# Substitutions in a Nanobody Directed at a Paenibacillus Nucleotidyltransferase

The target was a nucleotidyltransferase family protein from Paenibacillus alginolyticus.

Target sequence: MIMPKLIEAKSVKCSTIRSLNQSEISAIHDLYPLIVREFGPIEIILFGSKARGDHTEYSDVDLLIFTSAKDNWTNLSKLSSITFDVNIKYGTGLSCKIANVSQWEDPDYFTLPFPKNVREAAINIVL

Starting nanobody, numbered sequentially rather than by an antibody scheme: QVQLQESGGGLVQPGGSLRLSCAASGTTVSRFAMGWYRQAPGKERELVASINRFGSIYYAESVEGRFTISRDNVKNTLYLQMNSLKPEDTAMYYCRDFKSDSWGQGTQVTVSS

Predicted structure:
């Protein structure tokens, strides 16, 4: 049986992602150190319409935050607060979700619709 | 079974440089993410620098521009190049593997005139 892995997504430098505007790029650059300071090192995966290329000018930026931190109410609240502050600062619509790295390696989990949809069009953002 | 061994600490004059190494076994330095923490006397441990498997790097504001994190996947070793050292950098420095939540025993860095 092949063990599941973290997302094997194309790695793209944030500033070169064509579906992101300059405010969104700047917001992600500010977001990254704030999250790392709170949760330790992370991986940021772009998914959804901006990863697929079928977005509109009103589309959110869907971000999955891979972390060793637990997916609990405290950490979700901290992530939401950080994301809100960054969105206000840059006038952006970043939408962040936590992905616990152990959960995503679980075969029973990664076959569910959400993890499957993420894997189909994900872009790993390099900062 | 993960083992991390730091080395390269020592006594150095202000303005000097040191290179810390963290040799890893039982994991790879590129499996998920690794980082350097430090703990000064009477203070809490703080994340100084980290690198994820795709090469994205974090530095604490107090060290940005002076410290450089890197890794060598062949030697399975994490590095911290510390330049322009200040007395405030005096601390025990620890390597951490975030996938296994493993720590080394630490290496002392002392910056003193």

All structures and binding outcomes described here were predicted by computation, not measured.

## 1. Threonine in place of Ser56

In predicted binding, threonine in place of Ser56 was neither a gain nor a loss, and the starting design remained the parent. This CDR2 serine had touched target Tyr32 and hydrogen-bonded to the backbone of target Leu127. Threonine gave up the bond but lay against both residues, perhaps a fair exchange.

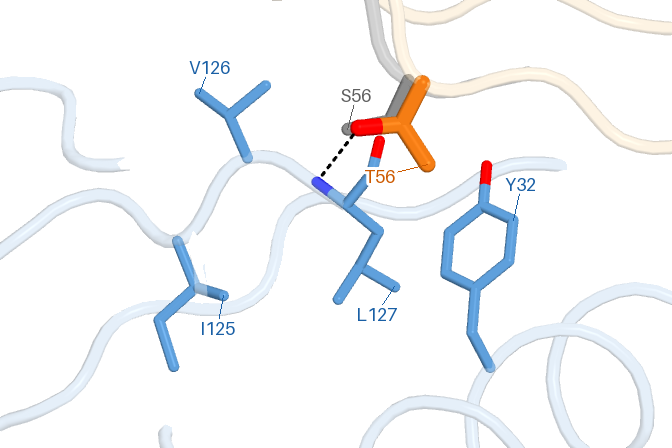
Threonine (new side chain, orange) in place of Ser56 (old side chain, gray), with target Tyr32 and Leu127 (blue). The close-ups each come from a single predicted structure, whose polar contacts are dashed; some don't hold up in repeat predictions, and the text doesn't count them.

## 2. Arginine in place of Phe32

The computed verdict on arginine in place of Phe32 was strongly unfavorable. The CDR1 phenylalanine had rested against target Leu6, Glu43, Thr67 and Val101, whereas the mutant could not be placed reliably. Despite the nearby glutamate, a flexible, charged chain seemed a poor replacement for an aromatic ring.

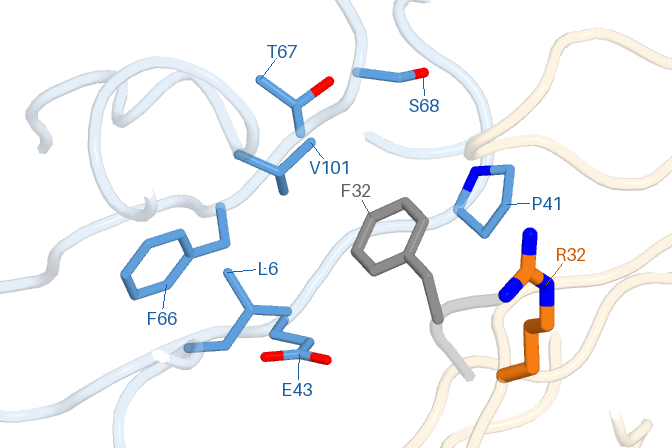
Arginine in place of Phe32, overlaid on the parent's pose near target Leu6, Glu43, Thr67 and Val101.

## 3. Isoleucine in place of Phe98

Introduced into CDR3, isoleucine in place of Phe98 boosted predicted binding, and this mutant became the parent. Phenylalanine had touched target Pro41; isoleucine instead met target Thr67 and Val101, while binder Phe32 withdrew from those two residues and from Glu43. Binder Leu47, Ser56 and Lys99 gained contacts with target Gly40, Leu127 and Glu105, respectively. The smaller, branched side chain may have let the whole interface settle more closely.

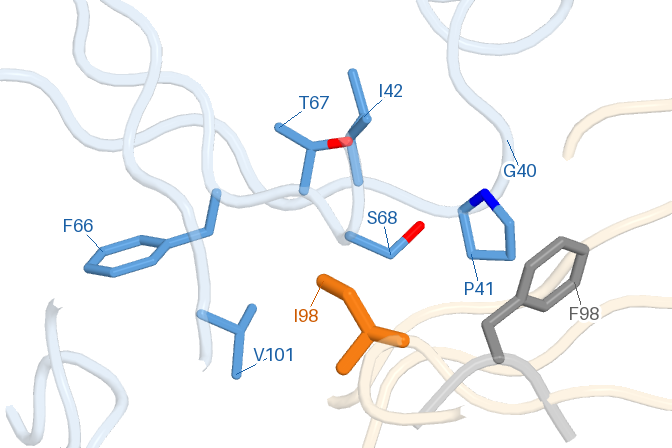
Isoleucine in place of Phe98, with target Pro41, Thr67 and Val101.

## 4. Isoleucine in place of Ser56

With isoleucine in place of Ser56, modelled recognition of the target was poorer. Contact with target Tyr32 and Leu127 persisted, but the hydrogen bonds to both disappeared. Binder Asn52 also lost its bond to the backbone of target Ile42, although binder Ala33 gained contacts. Since threonine had shed the Leu127 bond without penalty, isoleucine's greater bulk and lack of a hydroxyl were plausible causes.

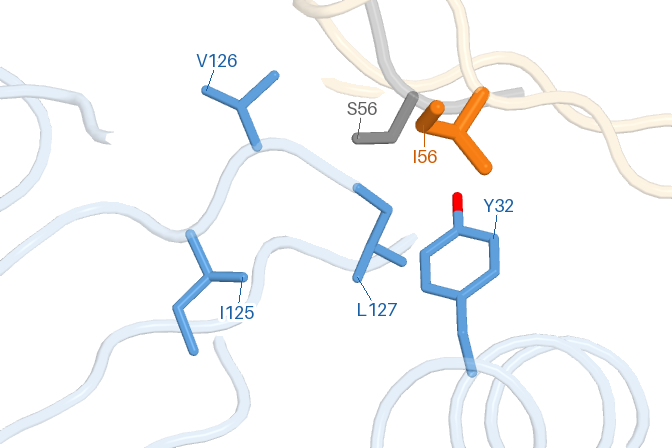
Isoleucine in place of Ser56, beside target Tyr32 and Leu127.

## 5. Arginine in place of Tyr58

Arginine in place of Tyr58 was expected to leave the nanobody a much weaker binder. The CDR2 tyrosine had covered Pro33, Val36 and Arg37 on a target helix, and no dependable binding arrangement emerged without it. Arginine presumably suited neither the nonpolar patch nor the positive charge beside it.

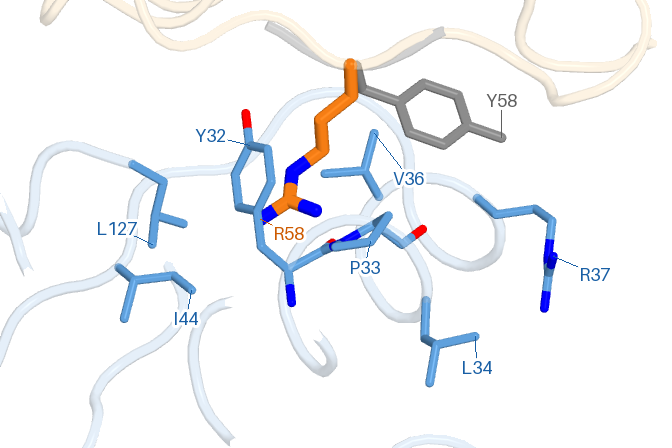
Arginine in place of Tyr58, superposed on the parent's pose near target Pro33, Val36 and Arg37.

## 6. Glutamine in place of Phe32

Modelled with the target, the mutant carrying glutamine in place of Phe32 appeared a weaker binder. In this parent the ring only grazed target Lys5 and Leu6, and glutamine found no lasting partner. The nanobody shifted: its Ile98 moved from target Thr67 to Pro41, its Leu47 left target Gly40, and its Arg53 lost a bond to the backbone of target Ile7. Even a lightly engaged ring may have helped orient the binder.

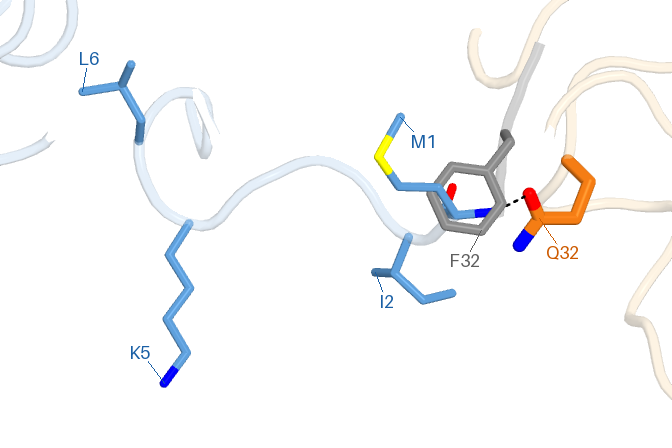
Glutamine in place of Phe32, near target Lys5 and Leu6.

## 7. Tyrosine in place of Asn52

For predicted binding, tyrosine in place of Asn52 was a large step backward. This CDR2 asparagine had hydrogen-bonded to the backbone of target Ile42 and touched target Glu43. The mutant's position was uncertain, plausibly because a large ring could not reproduce the close approach of a short amide.

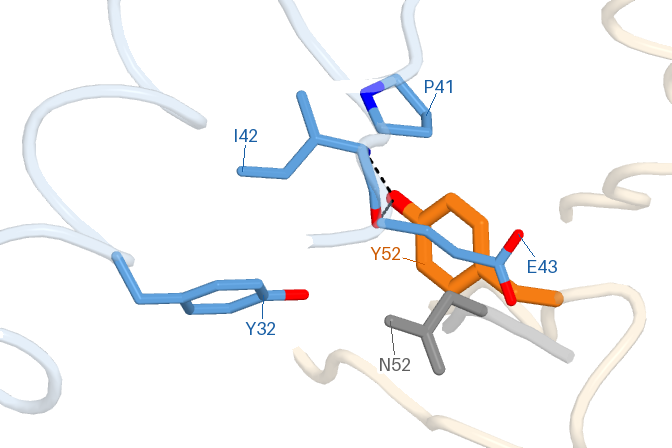
Tyrosine in place of Asn52, with target Ile42 and Glu43.

## 8. Histidine in place of Ser50

Histidine in place of Ser50 was computed to be highly unfavorable. The small CDR2 serine had sat against Pro41 in a target loop, but the mutant gave no trustworthy complex. There was probably too little room for a ring.

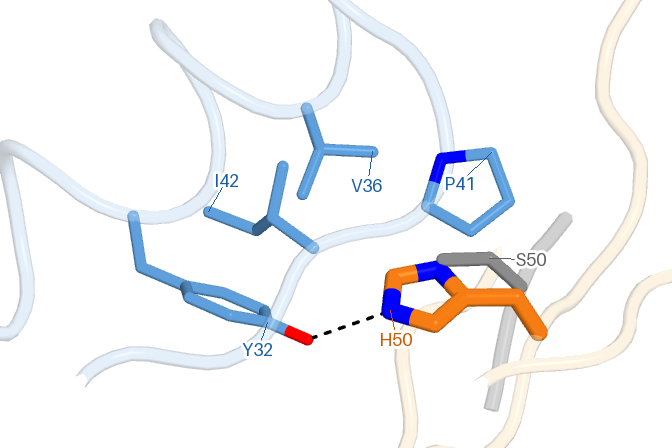
Histidine in place of Ser50, beside target Pro41.

## 9. Tyrosine in place of Lys99

Tyrosine in place of Lys99 did not appreciably alter predicted binding, and the parent was kept. Both CDR3 side chains touched target Val101 and Glu105, with a hydrogen bond to the glutamate replacing lysine's salt bridge. Binder Phe32 gained contacts while binder Leu47, Ser56 and Ile98 lost some. A neutral donor apparently served as well as a positive charge.

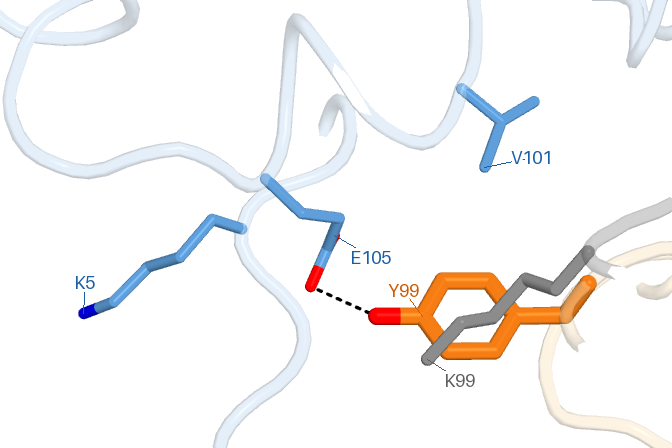
Tyrosine in place of Lys99, with target Val101 and Glu105.

## 10. Isoleucine in place of Asn52

In the mutant with isoleucine in place of Asn52, predicted recognition was far poorer. No convincing arrangement replaced the one in which asparagine bonded to the backbone of target Ile42. Isoleucine is close to asparagine in size but has no side-chain donor or acceptor. Together with the tyrosine result, this suggested a need for both compactness and polarity.

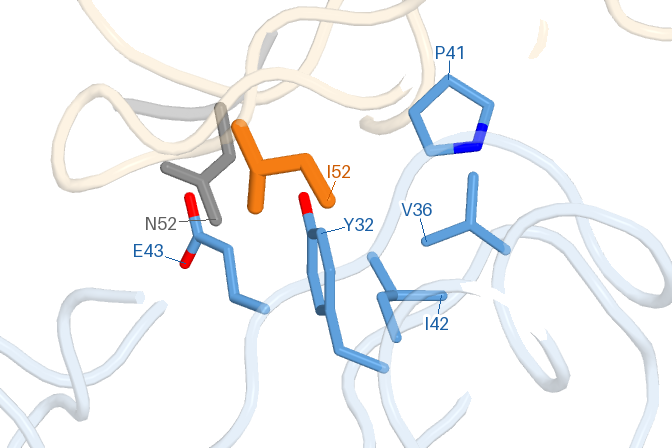
Isoleucine in place of Asn52, overlaid on the parent's pose near target Ile42 and Glu43.

## 11. Phenylalanine in place of Tyr58

Phenylalanine in place of Tyr58 was expected to give an equally good binder, and the parent stood. The ring retained its contacts with target Pro33, Val36 and Arg37, and binder Phe32 picked up target Leu6 and Glu105. Set against the arginine mutant, this implied that the aromatic surface mattered and the hydroxyl was dispensable.

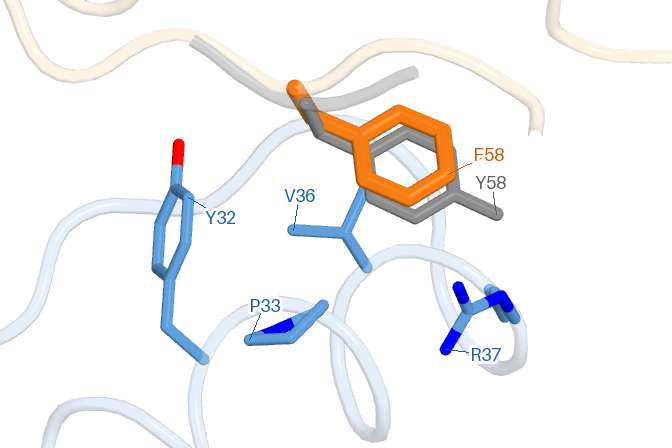
Phenylalanine in place of Tyr58, against target Pro33, Val36 and Arg37.

## 12. Tyrosine in place of Ala33

In the modelled complex, tyrosine in place of Ala33 seemed to make a far weaker binder. The CDR1 alanine had touched target Pro41, and the mutant could not be positioned with confidence. A ring probably overfilled a space suited to a methyl group.

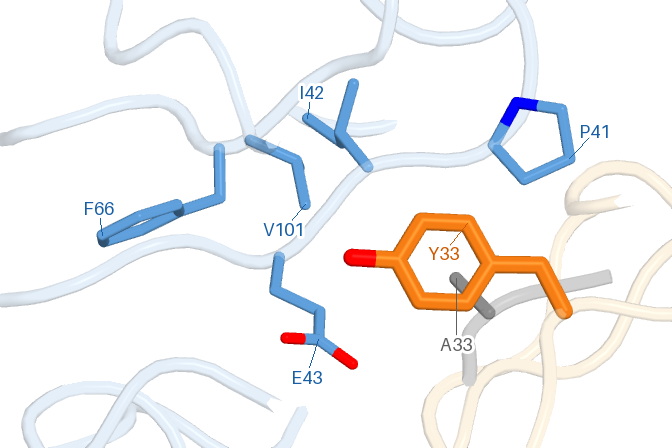
Tyrosine in place of Ala33, near target Pro41, Ile42 and Glu43.

## 13. Proline in place of Ser50

Proline in place of Ser50 was a major setback for predicted binding. Serine had contacted target Pro41, whereas the mutant's placement was unresolved. Proline is fairly small, but it restricts the backbone and removes its amide hydrogen. With histidine also disfavored, the position seemed to require little bulk and an undistorted backbone.

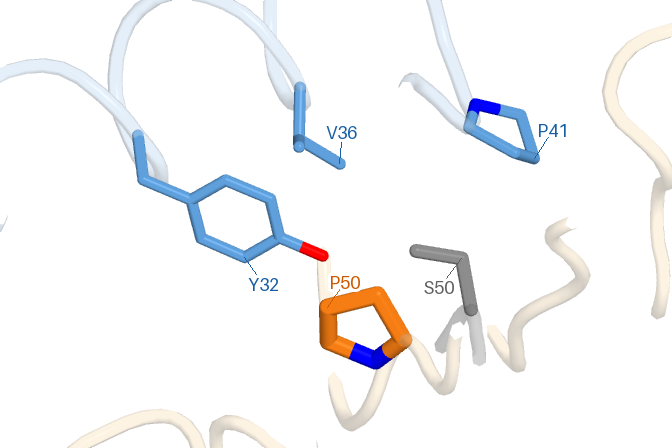
Proline in place of Ser50, with target Tyr32, Val36 and Pro41.

## 14. Arginine in place of Ala33

The prediction for arginine in place of Ala33 was sharply unfavorable. No reliable complex formed to replace the one in which alanine met target Pro41. Arginine and tyrosine differ greatly in chemistry but are both large, so crowding was the simplest explanation for both results.

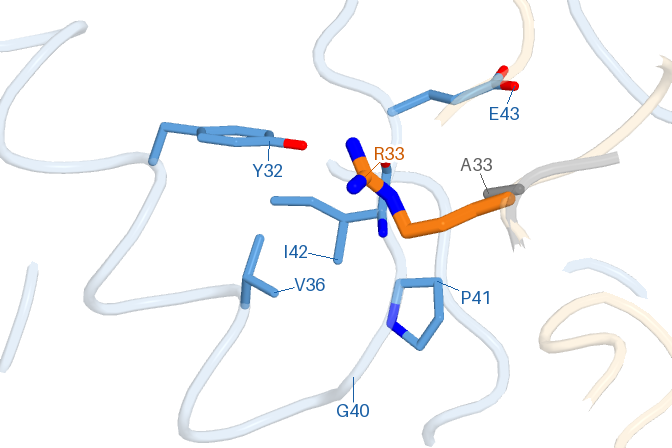
Arginine in place of Ala33, superposed on the parent's pose near target Pro41, Ile42 and Glu43.

## 15. Leucine in place of Phe54

Leucine in place of Phe54 strengthened predicted binding, and this mutant became the parent. The CDR2 phenylalanine had touched target Glu43 and Asn124; leucine kept Asn124 and reached Ser11 and Val126, all on target strands. Binder Asn52 and the backbone of binder Ala33 formed hydrogen bonds to target Glu43, and Ala33 also met target Ile42, although binder Arg53 lost its bond to target Ile7. Leucine may have fitted the strands better while freeing the glutamate for polar partners.

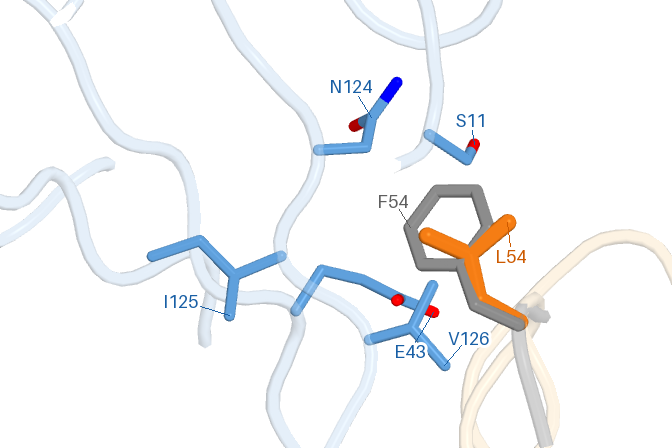
Leucine in place of Phe54, with target Ser11, Glu43, Asn124 and Val126.

## 16. Threonine in place of Ser56

With threonine in place of Ser56 in the Leu54 parent, modelled recognition was essentially unchanged, and serine was retained. Threonine preserved contact with target Tyr32 and Leu127, including the bond to the Leu127 backbone, but lost the bond from its own backbone to Tyr32. Binder Asn52 switched a hydrogen bond from target Ile42 to target Tyr32. Either small hydroxyl-bearing residue seemed acceptable.

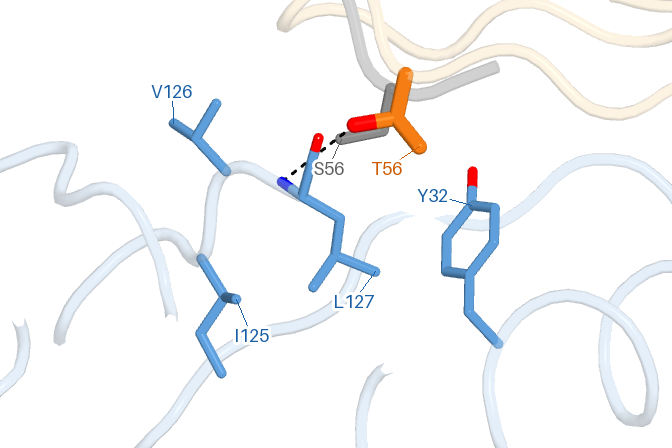
Threonine in place of Ser56, beside target Tyr32, Val126 and Leu127.

## 17. Isoleucine in place of Arg53

Isoleucine in place of Arg53 was predicted to leave a much weaker binder. This CDR2 arginine had touched target Ile7 and hydrogen-bonded to target Asn124, while its backbone bonded to target Glu43. The mutant had no well-defined position on the target. A shorter, nonpolar side chain presumably lacked the necessary reach and donors.

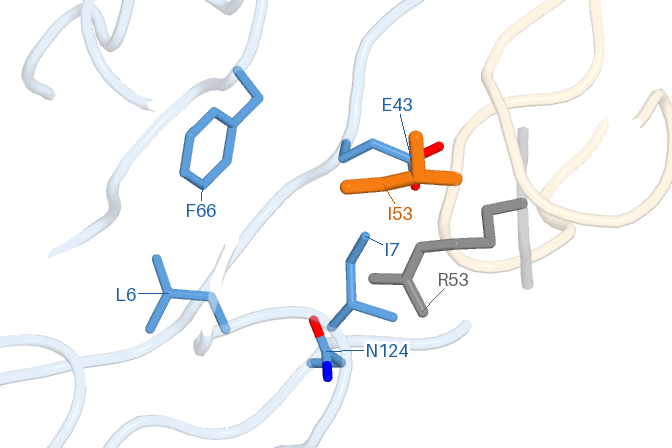
Isoleucine in place of Arg53, overlaid on the parent's pose near target Ile7, Glu43 and Asn124.

## 18. Tyrosine in place of Phe32

In complex with the target, the mutant with tyrosine in place of Phe32 was computed to be a stronger binder, and it was carried forward. Phenylalanine had only brushed target Glu43 and Glu105; tyrosine lay against target Val101 and Glu105 and hydrogen-bonded to the latter. Binder Ile98 gained target Ser68, while binder Ala33 lost its bond to Glu43 and binder Lys99 loosened its contact with Glu105. Unlike arginine or glutamine, tyrosine kept the ring, which its hydroxyl probably anchored.

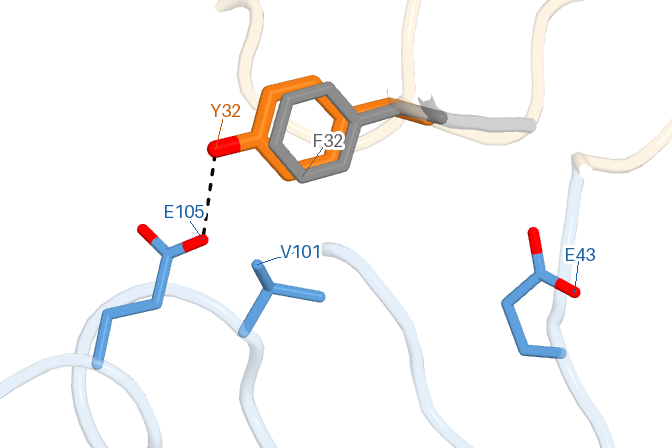
Tyrosine in place of Phe32, with target Glu43, Val101 and Glu105.

## What the predictions favored

The best design combined isoleucine in place of Phe98, leucine in place of Phe54 and tyrosine in place of Phe32. Its interface was modelled with confidence, and its predicted binding far exceeded that of the starting nanobody.

Final sequence: QVQLQESGGGLVQPGGSLRLSCAASGTTVSRYAMGWYRQAPGKERELVASINRLGSIYYAESVEGRFTISRDNVKNTLYLQMNSLKPEDTAMYYCRDIKSDSWGQGTQVTVSS

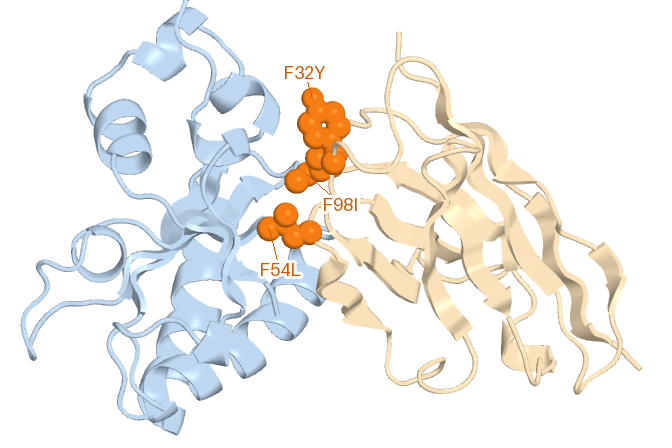
The final complex, with the target pale blue, the binder pale orange and the substituted side chains as orange spheres.

Around target Pro41 and Ile42, the predictions favored small binder residues: alanine at 33, serine at 50 and a compact, hydrogen-bonding asparagine at 52. Binder position 53 favored arginine, which reached target Asn124. Position 56 accepted serine or threonine beside target Tyr32 and Leu127, and position 58 accepted either tyrosine or phenylalanine over target Pro33, Val36 and Arg37.

Branched aliphatic side chains outperformed phenylalanine at binder position 54, against target Ser11, Asn124 and Val126, and at 98, against target Phe66, Thr67, Ser68 and Val101. Target Glu105 was best met by tyrosine at binder position 32, together with a donor at 99, where lysine and tyrosine had fared alike.

The changes to avoid, on these predictions, were bulk at binder positions 33, 50 or 52, proline at 50, isoleucine at 52, 53 or 56, and loss of the aromatic ring at 32 or 58.